The binder covered a patch of reactive intermediate/imine deaminase, from unclassified Betaproteobacteria, made up of a long loop near the N terminus, the exposed face of the helix that follows, and the edge of another helix. The binder was a nanobody (VHH) of 119 residues. Nothing was measured here: every structure and every outcome was a computed prediction.

Target sequence: MIPVDPHTGERLHGTLTSEAHVIFGNLKLLLEAAGSSLDRLVQVHALIYDSIEYDVLNRVYRQYVANGPPARTVWSAQIEAGFKVQLDVIAAA

Starting nanobody: QVKLQESGGGLVQPGGSLRLSCASSVPISSLYFMGWYRQAPGKQRELVAGIFKGGILDYADSVKGRFTISRDDAKNTVFLQMNSLTTEDTAVYYCNAFEFSRSYPEYYWGQGTQVTVSS

Computed backbone of the complex, before any changes:
């Protein structure tokens, strides 16, 4: 998942912080519509554009995933369209 | 619905300053985020600066030290002070807000205000 406005589809480039907040907000929306929640995450795959920003990712991540954290893997790679963060998740129903 | 009304754009010379304002139809304290994006011709929309709930400030690297975001809760208004402007800052600046107070995030956009930096 990349940071987009769910109403307009507008791609929202920013800092890793702002992109991560957009992605987590959209994940919350998607999971709740499917009868799940961020508390039901089982696995998180995170891509960040630069490993130096790992602590920035963790600061945002903790705001959304506080209790019973999922298995998480973080990679550093160039991301589609120059985004700074991408998340893919698996959640229990 | 949250309505956002922008003002303060215009034409300015390099090295000059502008102050953008964005008035919200709701208290800023009820919003999770309020801030500014910009879009130059042929480019994607990008964050400039924002204020998250709890007062956490976020600035794009390209504007750090030159731009300052602030809020006036009594006026439900967020300001962007833009100093030391360059031609690279020329864009339409959009006020943006989102909230989580209703089950899921809702995103709101202003109409955009043009900032042109030209000699």
């Amino acid at each position: 998942m990349i940071p987009v406005d769910p109403h307009t589809g507008e791609r929202l480039h920013g800092t890793l912080t702002s992109e991560a907040h957009v992605i987590f907000g959209n994940l919350k929306l998607l999971l709740e519509a499917a009868g799940s929640s961020l508390d039901r995450l089982v696995q998180v795959h995170a891509l960040i554009y630069d490993s130096i920003e790992y602590d920035v990712l963790n600061r945002v991540y903790r705001q959304y995933v506080a209790n019973g954290p999922p298995a998480r893997t973080v990679w550093s790679a160039q991301i589609e369209a120059g985004f700074k963060v991408q998340l893919d998740v698996i959640a229990a129903a | 619905q949250v309505k956002l009304q922008e003002s303060g754009g215009g034409l300015v010379q390099p090295g000059g300053s502008l102050r953008l304002s964005c008035a919200s139809s709701v208290p800023i304290s009820s919003l999770y985020f309020m801030g500014w994006y910009r879009q130059a011709p042929g480019k994607q929309r990008e964050l400039v600066a924002g204020i998250f709930k709890g007062g956490i400030l976020d600035y794009a690297d390209s504007v750090k030290g030159r731009f300052t975001i602030s809020r006036d809760d009594a006026k439900n208004t967020v300001f962007l002070q833009m100093n030391s402007l360059t031609t690279e800052d020329t864009a339409v600046y959009y006020c943006n807000a989102f909230e989580f107070s209703r089950s899921y995030p809702e995103y709101y956009w202003g109409q955009g205000t043009q900032v042109t930096v030209s000699s």

Numbering runs sequentially along each chain, without an antibody scheme, and "position" always refers to the binder. At the start, binder framework residues R45 and L47 made backbone hydrogen bonds with target H13, while binder Y37 and W109 rested against target L12. CDR1 and CDR2 gathered around target T15 to H21, and CDR3 reached from target D5 across to the helix at G25 to L29. Each design was made from the best so far, called the baseline, and its mutations were kept only where stated.

## Design 1: positions 32, 58, 59

The mutations were Y to F at position 32, D to L at 58 and Y to V at 59. Binder Y32 had hydrogen-bonded to target H21 and Q63, and binder D58 to target T15, which binder Y59 only grazed. Predicted affinity fell relative to the baseline. The binder could not be placed reliably, possibly because the new side chains lacked hydrogen-bonding groups.

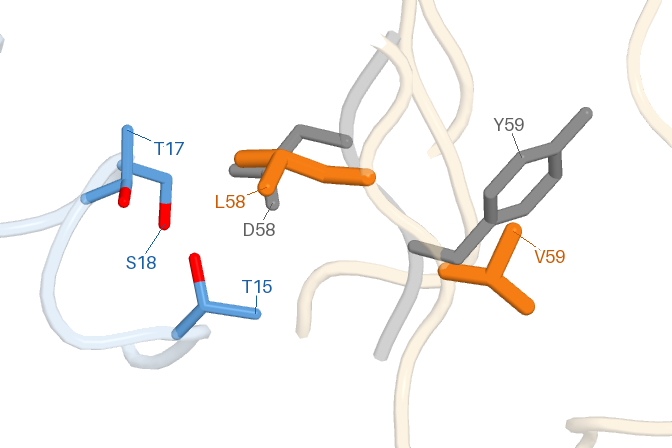
D to L at position 58 and Y to V at 59 near target T15, T17 and S18, with old side chains gray, new ones orange and target residues blue. The close-ups each come from a single predicted structure, whose polar contacts are dashed; the description keeps to bonds found in a majority of the models.

## Design 2: positions 58, 103, 107

This design combined D to E at position 58, S to N at 103 and Y to R at 107. The old residues had hydrogen-bonded to target T15, K28 (through backbone) and N26, respectively. The variant was predicted to engage the target about as tightly as the baseline. Binder E58 bonded to target T15 and T17, while binder N103 and R107 made only marginal contact, so gains and losses may have cancelled.

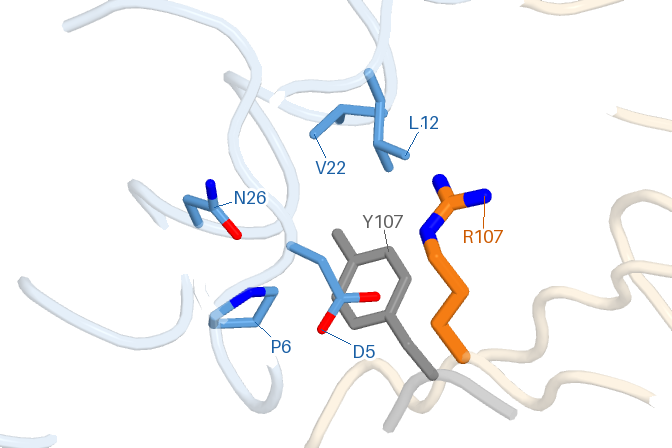
Y to R at position 107, with target D5, P6, L12, V22 and N26.

## Design 3: positions 32, 52, 100

The changes were Y to R at position 32 and F to V at both 52 and 100. The first two rings had lain against target H21, the third against target G25. According to the prediction, the binder became worse at holding the target. No dependable arrangement emerged, perhaps because too much aromatic surface had been taken off the helix.

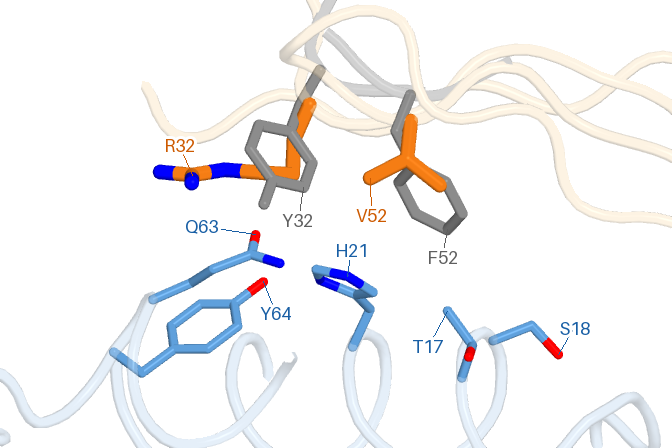
Y to R at position 32 and F to V at 52, with target T17, H21 and Q63.

## Design 4: positions 58, 100

D to Y at position 58 and F to E at 100 replaced the partners of target T15 and G25. Placed in the baseline, they shifted predicted binding unfavorably. The binder's placement was uncertain, but glutamate would plausibly suit the uncharged surface around a glycine poorly.

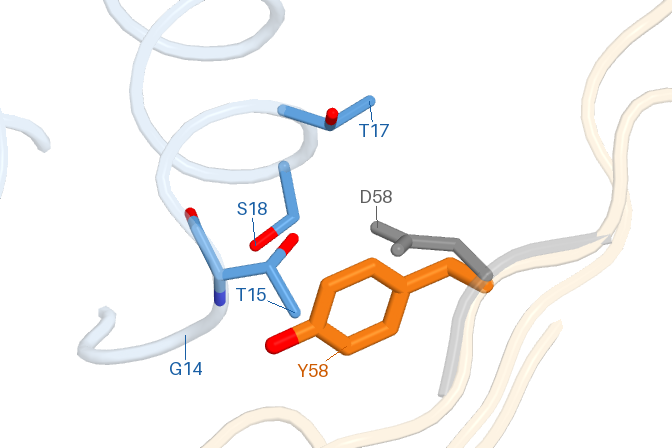
D to Y at position 58, overlaid on the baseline pose, with target G14, T15, T17 and S18.

## Design 5: positions 58, 59, 100, 107

D to V at position 58 and Y to R at 59, both beside target T15, came with F to Y at 100, over target G25, and Y to V at 107, against target D5, P6 and N26. The set seemed to hurt modelled binding. With no trustworthy complex, the loss could not be traced to particular contacts.

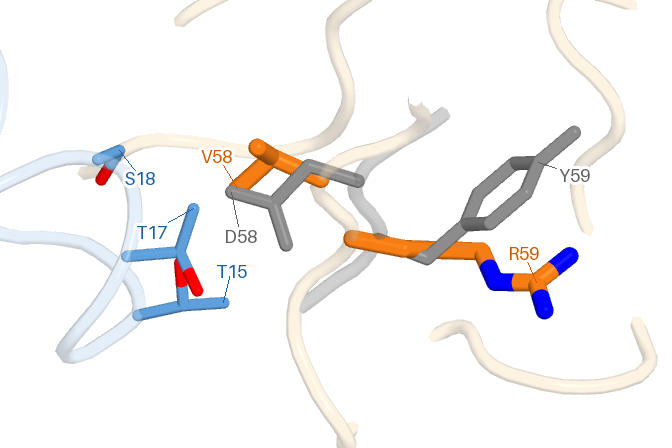
D to V at position 58 and Y to R at 59, overlaid on the baseline pose, with target T15, T17 and S18.

## Design 6: position 105

The only mutation was P to F at position 105, where proline had touched target G25 and L29. Predicted affinity rose sharply, and this became the baseline. The ring met target G25, K28 and Y64, and binder F98 settled against target H21. Glycine leaves a shallow hollow on a helix, which the larger side chain probably filled better.

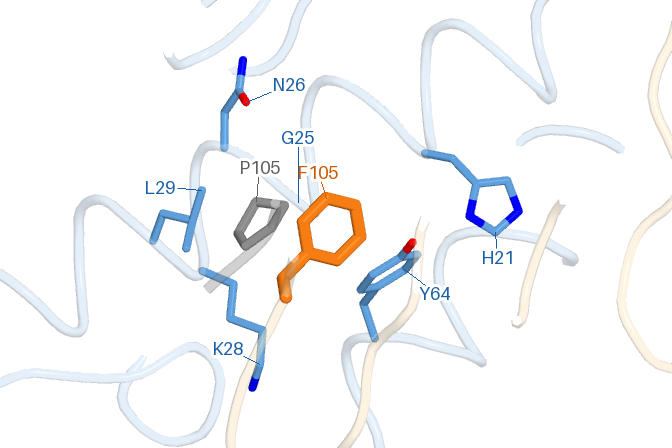
P to F at position 105, with target G25, K28, L29 and Y64.

## Design 7: positions 58, 101

D to T at position 58 altered the hydrogen-bond partner of target T15, and S to L at 101 a residue that brushed target K28. This binder was expected to engage the target far less tightly than the baseline. It found no well-defined placement; threonine, though polar, may have been unable to stand in for a carboxylate.

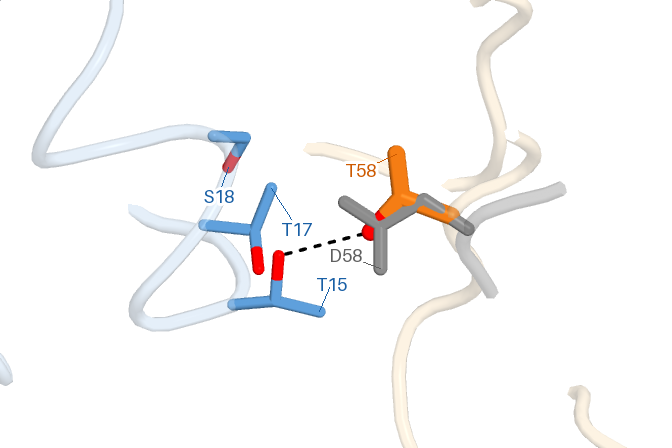
D to T at position 58, with target T15, T17 and S18.

## Design 8: positions 103, 105

The mutations were S to T at position 103, on the fringe of target K28, and F to L at 105, against target G25, K28 and Y64. The prediction made the binder much worse at holding the target. Of those three partners, leucine kept only G25, and binder R102 lost its salt bridge to target D39. Reduced coverage of the helix was a likely cause in this version of CDR3, though neither mutation was tested alone.

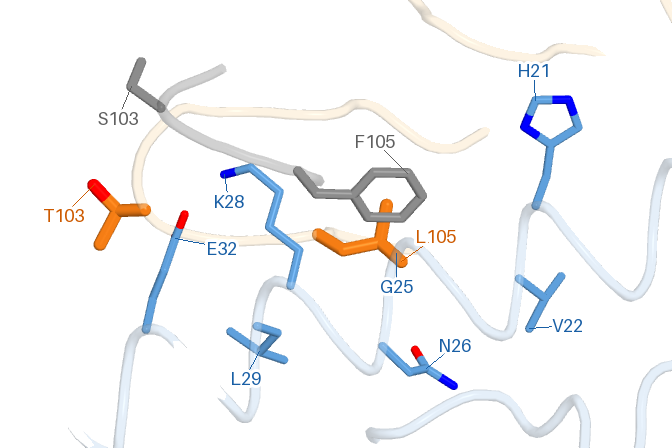
F to L at position 105 and S to T at 103, with target G25, K28, L29 and E32.

## Design 9: position 58

D to R at position 58 reversed the charge of the residue bonded to target T15. On its own, it shifted computed binding very unfavorably. The complex became too uncertain to read, but the result suggested that this site needed a hydrogen-bond acceptor, which the long, positive arginine side chain could not supply.

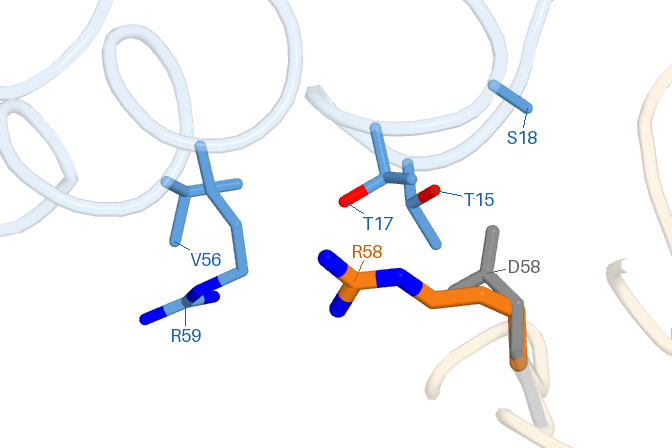
D to R at position 58, overlaid on the baseline pose, with target T15, T17, S18, V56 and R59.

## Design 10: positions 32, 102

This design paired Y to L at position 32 with R to K at 102. Tyrosine had contacted target H21 and Q63; arginine had a backbone hydrogen bond with target K28 and a salt bridge with target D39. The pair seemed to help predicted binding and was carried forward. Leucine only skimmed the target and lysine lost the salt bridge, but binder F100 gained contact with target G25 and K28, so the benefit may have been indirect.

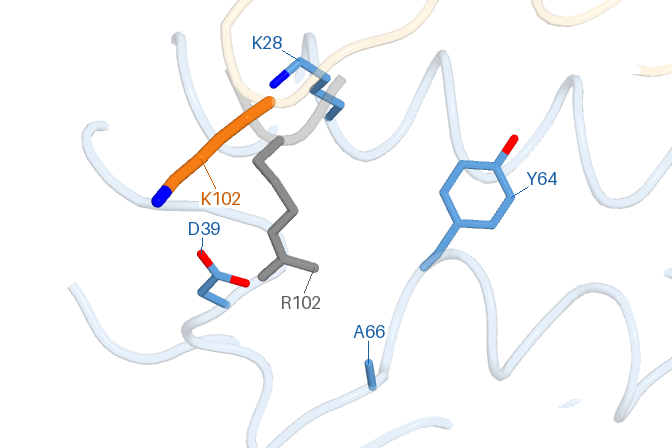
R to K at position 102, with target K28, D39, Y64 and A66.

## Design 11: positions 59, 100, 104

The mutations were Y to E at position 59, F to L at 100 and Y to I at 104. The tyrosines had lightly touched target T15 and K28, while phenylalanine covered target G25, K28 and Y64. Modelled affinity fell. Binder L100 missed target G25, binder I104 had no lasting contact, and binder F105 left target K28, which pointed to looser packing along the helix.

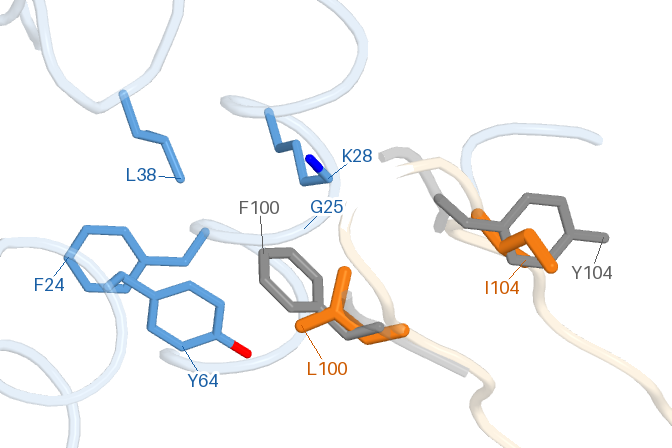
F to L at position 100 and Y to I at 104, with target G25, K28 and Y64.

## Design 12: positions 100, 101, 103

F to A at position 100, S to I at 101 and S to D at 103 all changed neighbors of target K28, with the ring also covering target G25 and Y64. The variant engaged the target far less tightly in the prediction. Alanine lost contact, isoleucine made little, and aspartate lay near target E32. Lost packing and repulsion between negative charges may both have contributed.

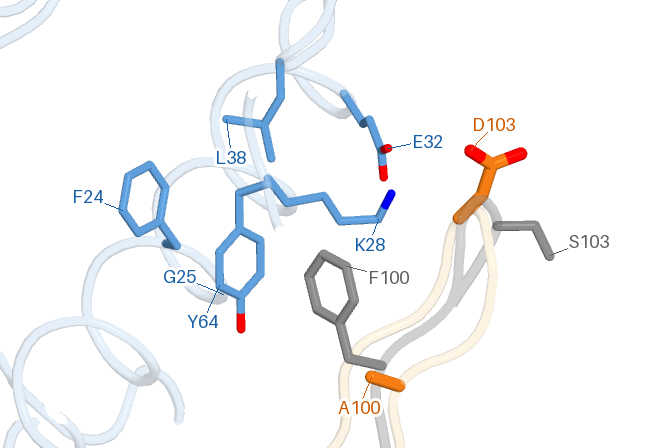
F to A at position 100 and S to D at 103, with target G25, K28, E32 and Y64.

## Design 13: position 106

E to R at position 106 replaced a hydrogen-bond partner of target H7. According to the prediction, the binder held the target less well. Arginine only brushed that histidine, and binder F105 slipped off target K28. The cost may have come from a bulky positive residue disturbing CDR3 as much as from the lost bond.

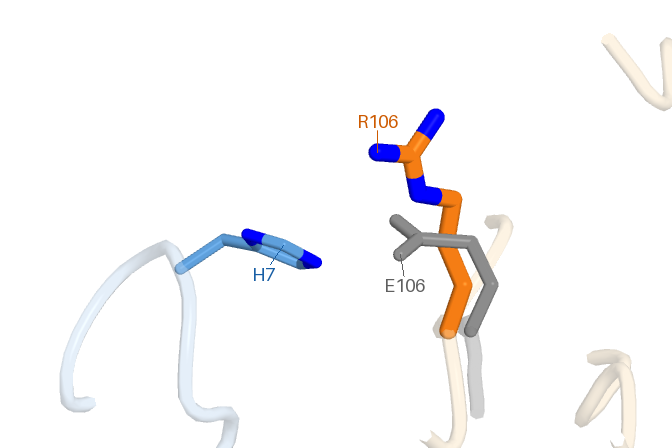
E to R at position 106, with target H7.

## Design 14: positions 32, 58, 100, 101

The changes were L to M at position 32, D to P at 58, F to W at 100 and S to T at 101. The old residues had, in order, grazed target H21, bonded to target T15, covered target G25 and made a backbone bond with target K28. Predicted binding shifted very unfavorably. No reliable contacts could be read, although losing the carboxylate at position 58 was a plausible cause.

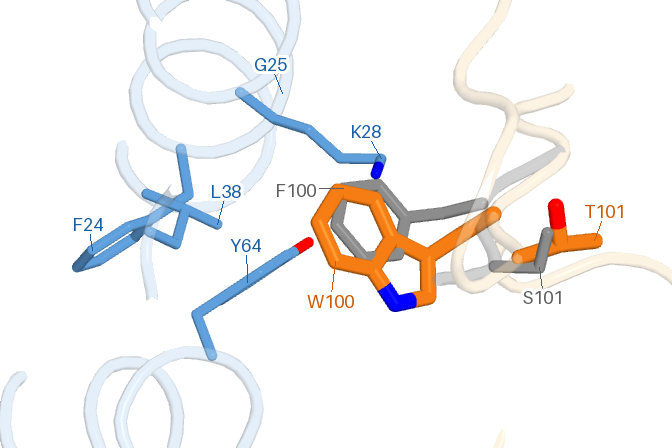
F to W at position 100 and S to T at 101, with target G25, K28 and Y64.

## Design 15: positions 53, 106, 107

This design carried K to R at position 53, E to A at 106 and Y to W at 107. Lysine had no stable partner, glutamate had bonded to target H7, and tyrosine had rested on target P6 and V22. The combination seemed to help computed binding and became the baseline. Binder R53 and A106 made no lasting contact, whereas binder W107 hydrogen-bonded to target D5 and spread over target P6, H7, L12 and V22. The broad indole with its NH donor offered a possible explanation, but its effect was not isolated.

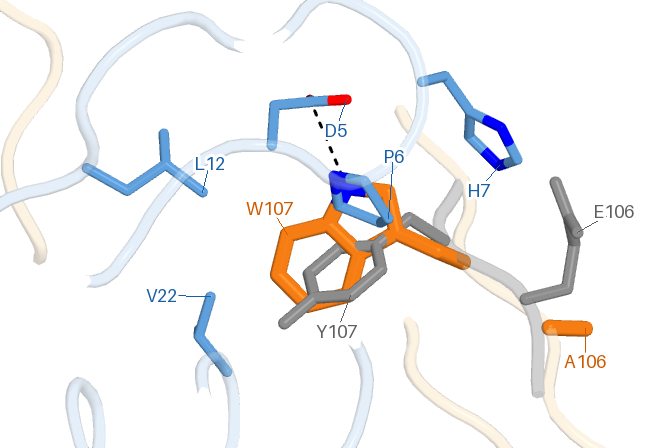
Y to W at position 107 and E to A at 106, with target D5, P6, H7, L12 and V22.

## Design 16: positions 57, 98, 102, 105

The mutations were L to P at position 57, F to Y at 98, K to S at 102 and F to L at 105. Position 57 had been off the interface, 98 against target H21, 102 backbone-bonded to target K28, and 105 against target P6, G25, K28 and L29. Predicted affinity rose, and all four were kept.

Binder Y98 now met target V22, and binder S102 hydrogen-bonded to target K28 and E32. Binder L105 lay against target H7 and L29, while binder F100 covered target G25 and L29. This rearrangement may explain why leucine was accommodated here, unlike in design 8.

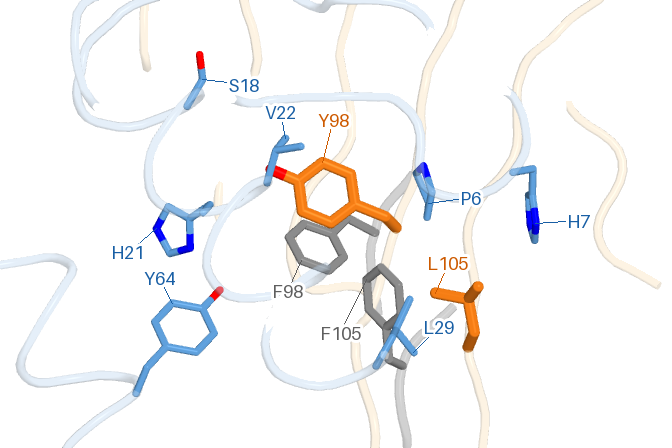
F to L at position 105 and F to Y at 98, with target H7, H21, V22 and L29.

## Design 17: positions 58, 59

D to S at position 58 came with Y to E at 59. Aspartate had bonded to target T15 and touched target T17; tyrosine had scarcely reached target T15. This binder was predicted to engage the target far less tightly. Its placement was unresolved, suggesting that a neighboring carboxylate could not replace the one at position 58.

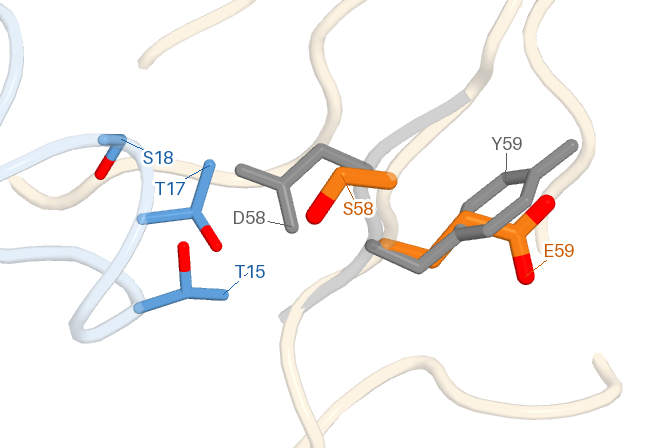
D to S at position 58 and Y to E at 59, overlaid on the baseline pose, with target T15, T17 and S18.

## Design 18: position 98

Y to M at position 98 replaced the ring lying against target V22. The prediction made the binder much worse at holding the target. Methionine hardly reached that valine, binder F100 moved off target G25 and L29, and binder S102 lost its bond to target K28. The rigid ring had probably helped to position the rest of CDR3.

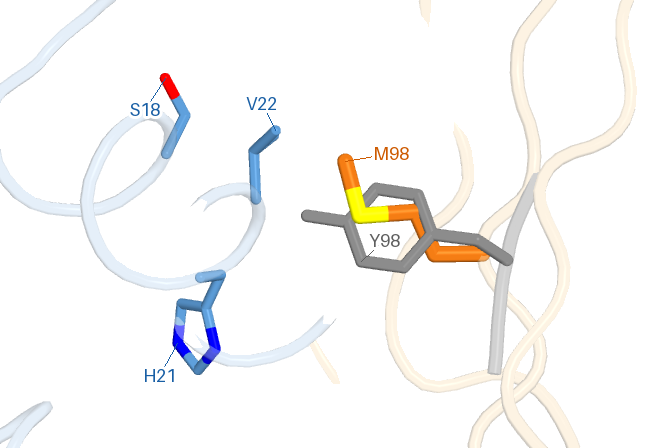
Y to M at position 98, with target S18, H21 and V22.

## Design 19: position 100

F to L at position 100 changed the residue covering target G25 and L29. Placed in the baseline, it shifted modelled binding very unfavorably. Leucine turned to target K28 and Y64, and binder S102 lost its bonds to target K28 and E32. Hydrophobicity alone apparently could not replace a flat ring over the glycine.

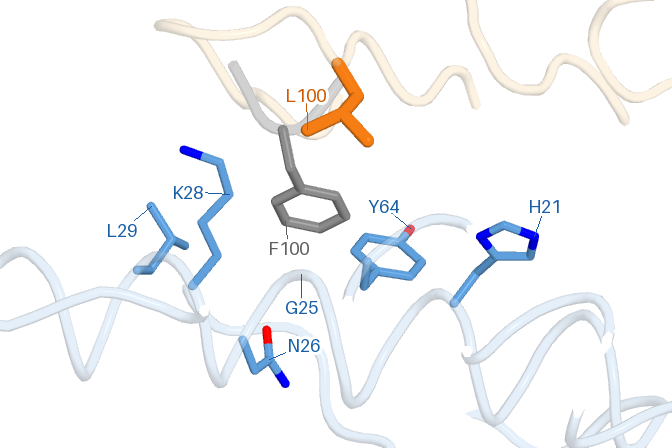
F to L at position 100, with target G25, K28, L29 and Y64.

## The resulting nanobody

Design 16 was the best overall, with far better predicted binding than the start. It accumulated L32, R53, P57, Y98, S102, L105, A106 and W107, and its interface was modelled with confidence.

Final sequence: QVKLQESGGGLVQPGGSLRLSCASSVPISSLLFMGWYRQAPGKQRELVAGIFRGGIPDYADSVKGRFTISRDDAKNTVFLQMNSLTTEDTAVYYCNAYEFSSSYLAWYWGQGTQVTVSS

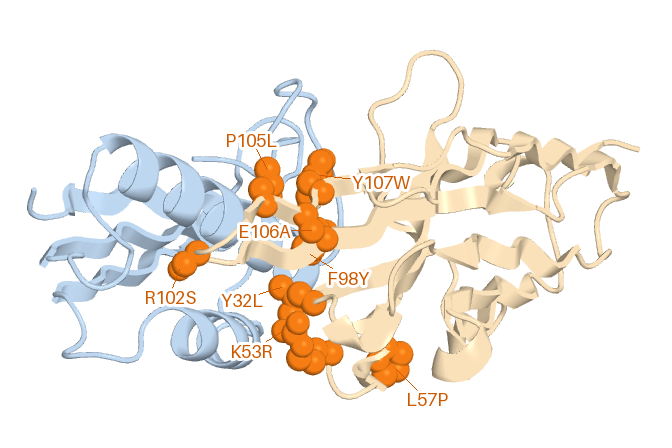
The whole final complex, with the target pale blue, the binder pale orange and side chains that differ from the start as orange spheres.

The predictions favored a carboxylate at position 58, facing target T15 and T17. Glutamate appeared tolerable, but every design with a non-acidic residue there fared worse. Along the helix they favored aromatic rings, with tyrosine at position 98 against target V22 and phenylalanine at 100 over target G25 and L29. Tryptophan at 107 against the target loop, serine at 102 beside target K28 and E32, and leucine at 32 near target H21 also suited the surface, although each arrived with other mutations. Position 105 favored a hydrophobic side chain whose best size seemed to depend on its neighbors.

Binder F52 and the unmutated framework residues Y37, Q44, R45, L47 and W109 carried the rest of the interface. The predictions argued against aliphatic replacements at positions 98 and 100, arginine at 106 and, less certainly, a negative charge at 103 next to target E32.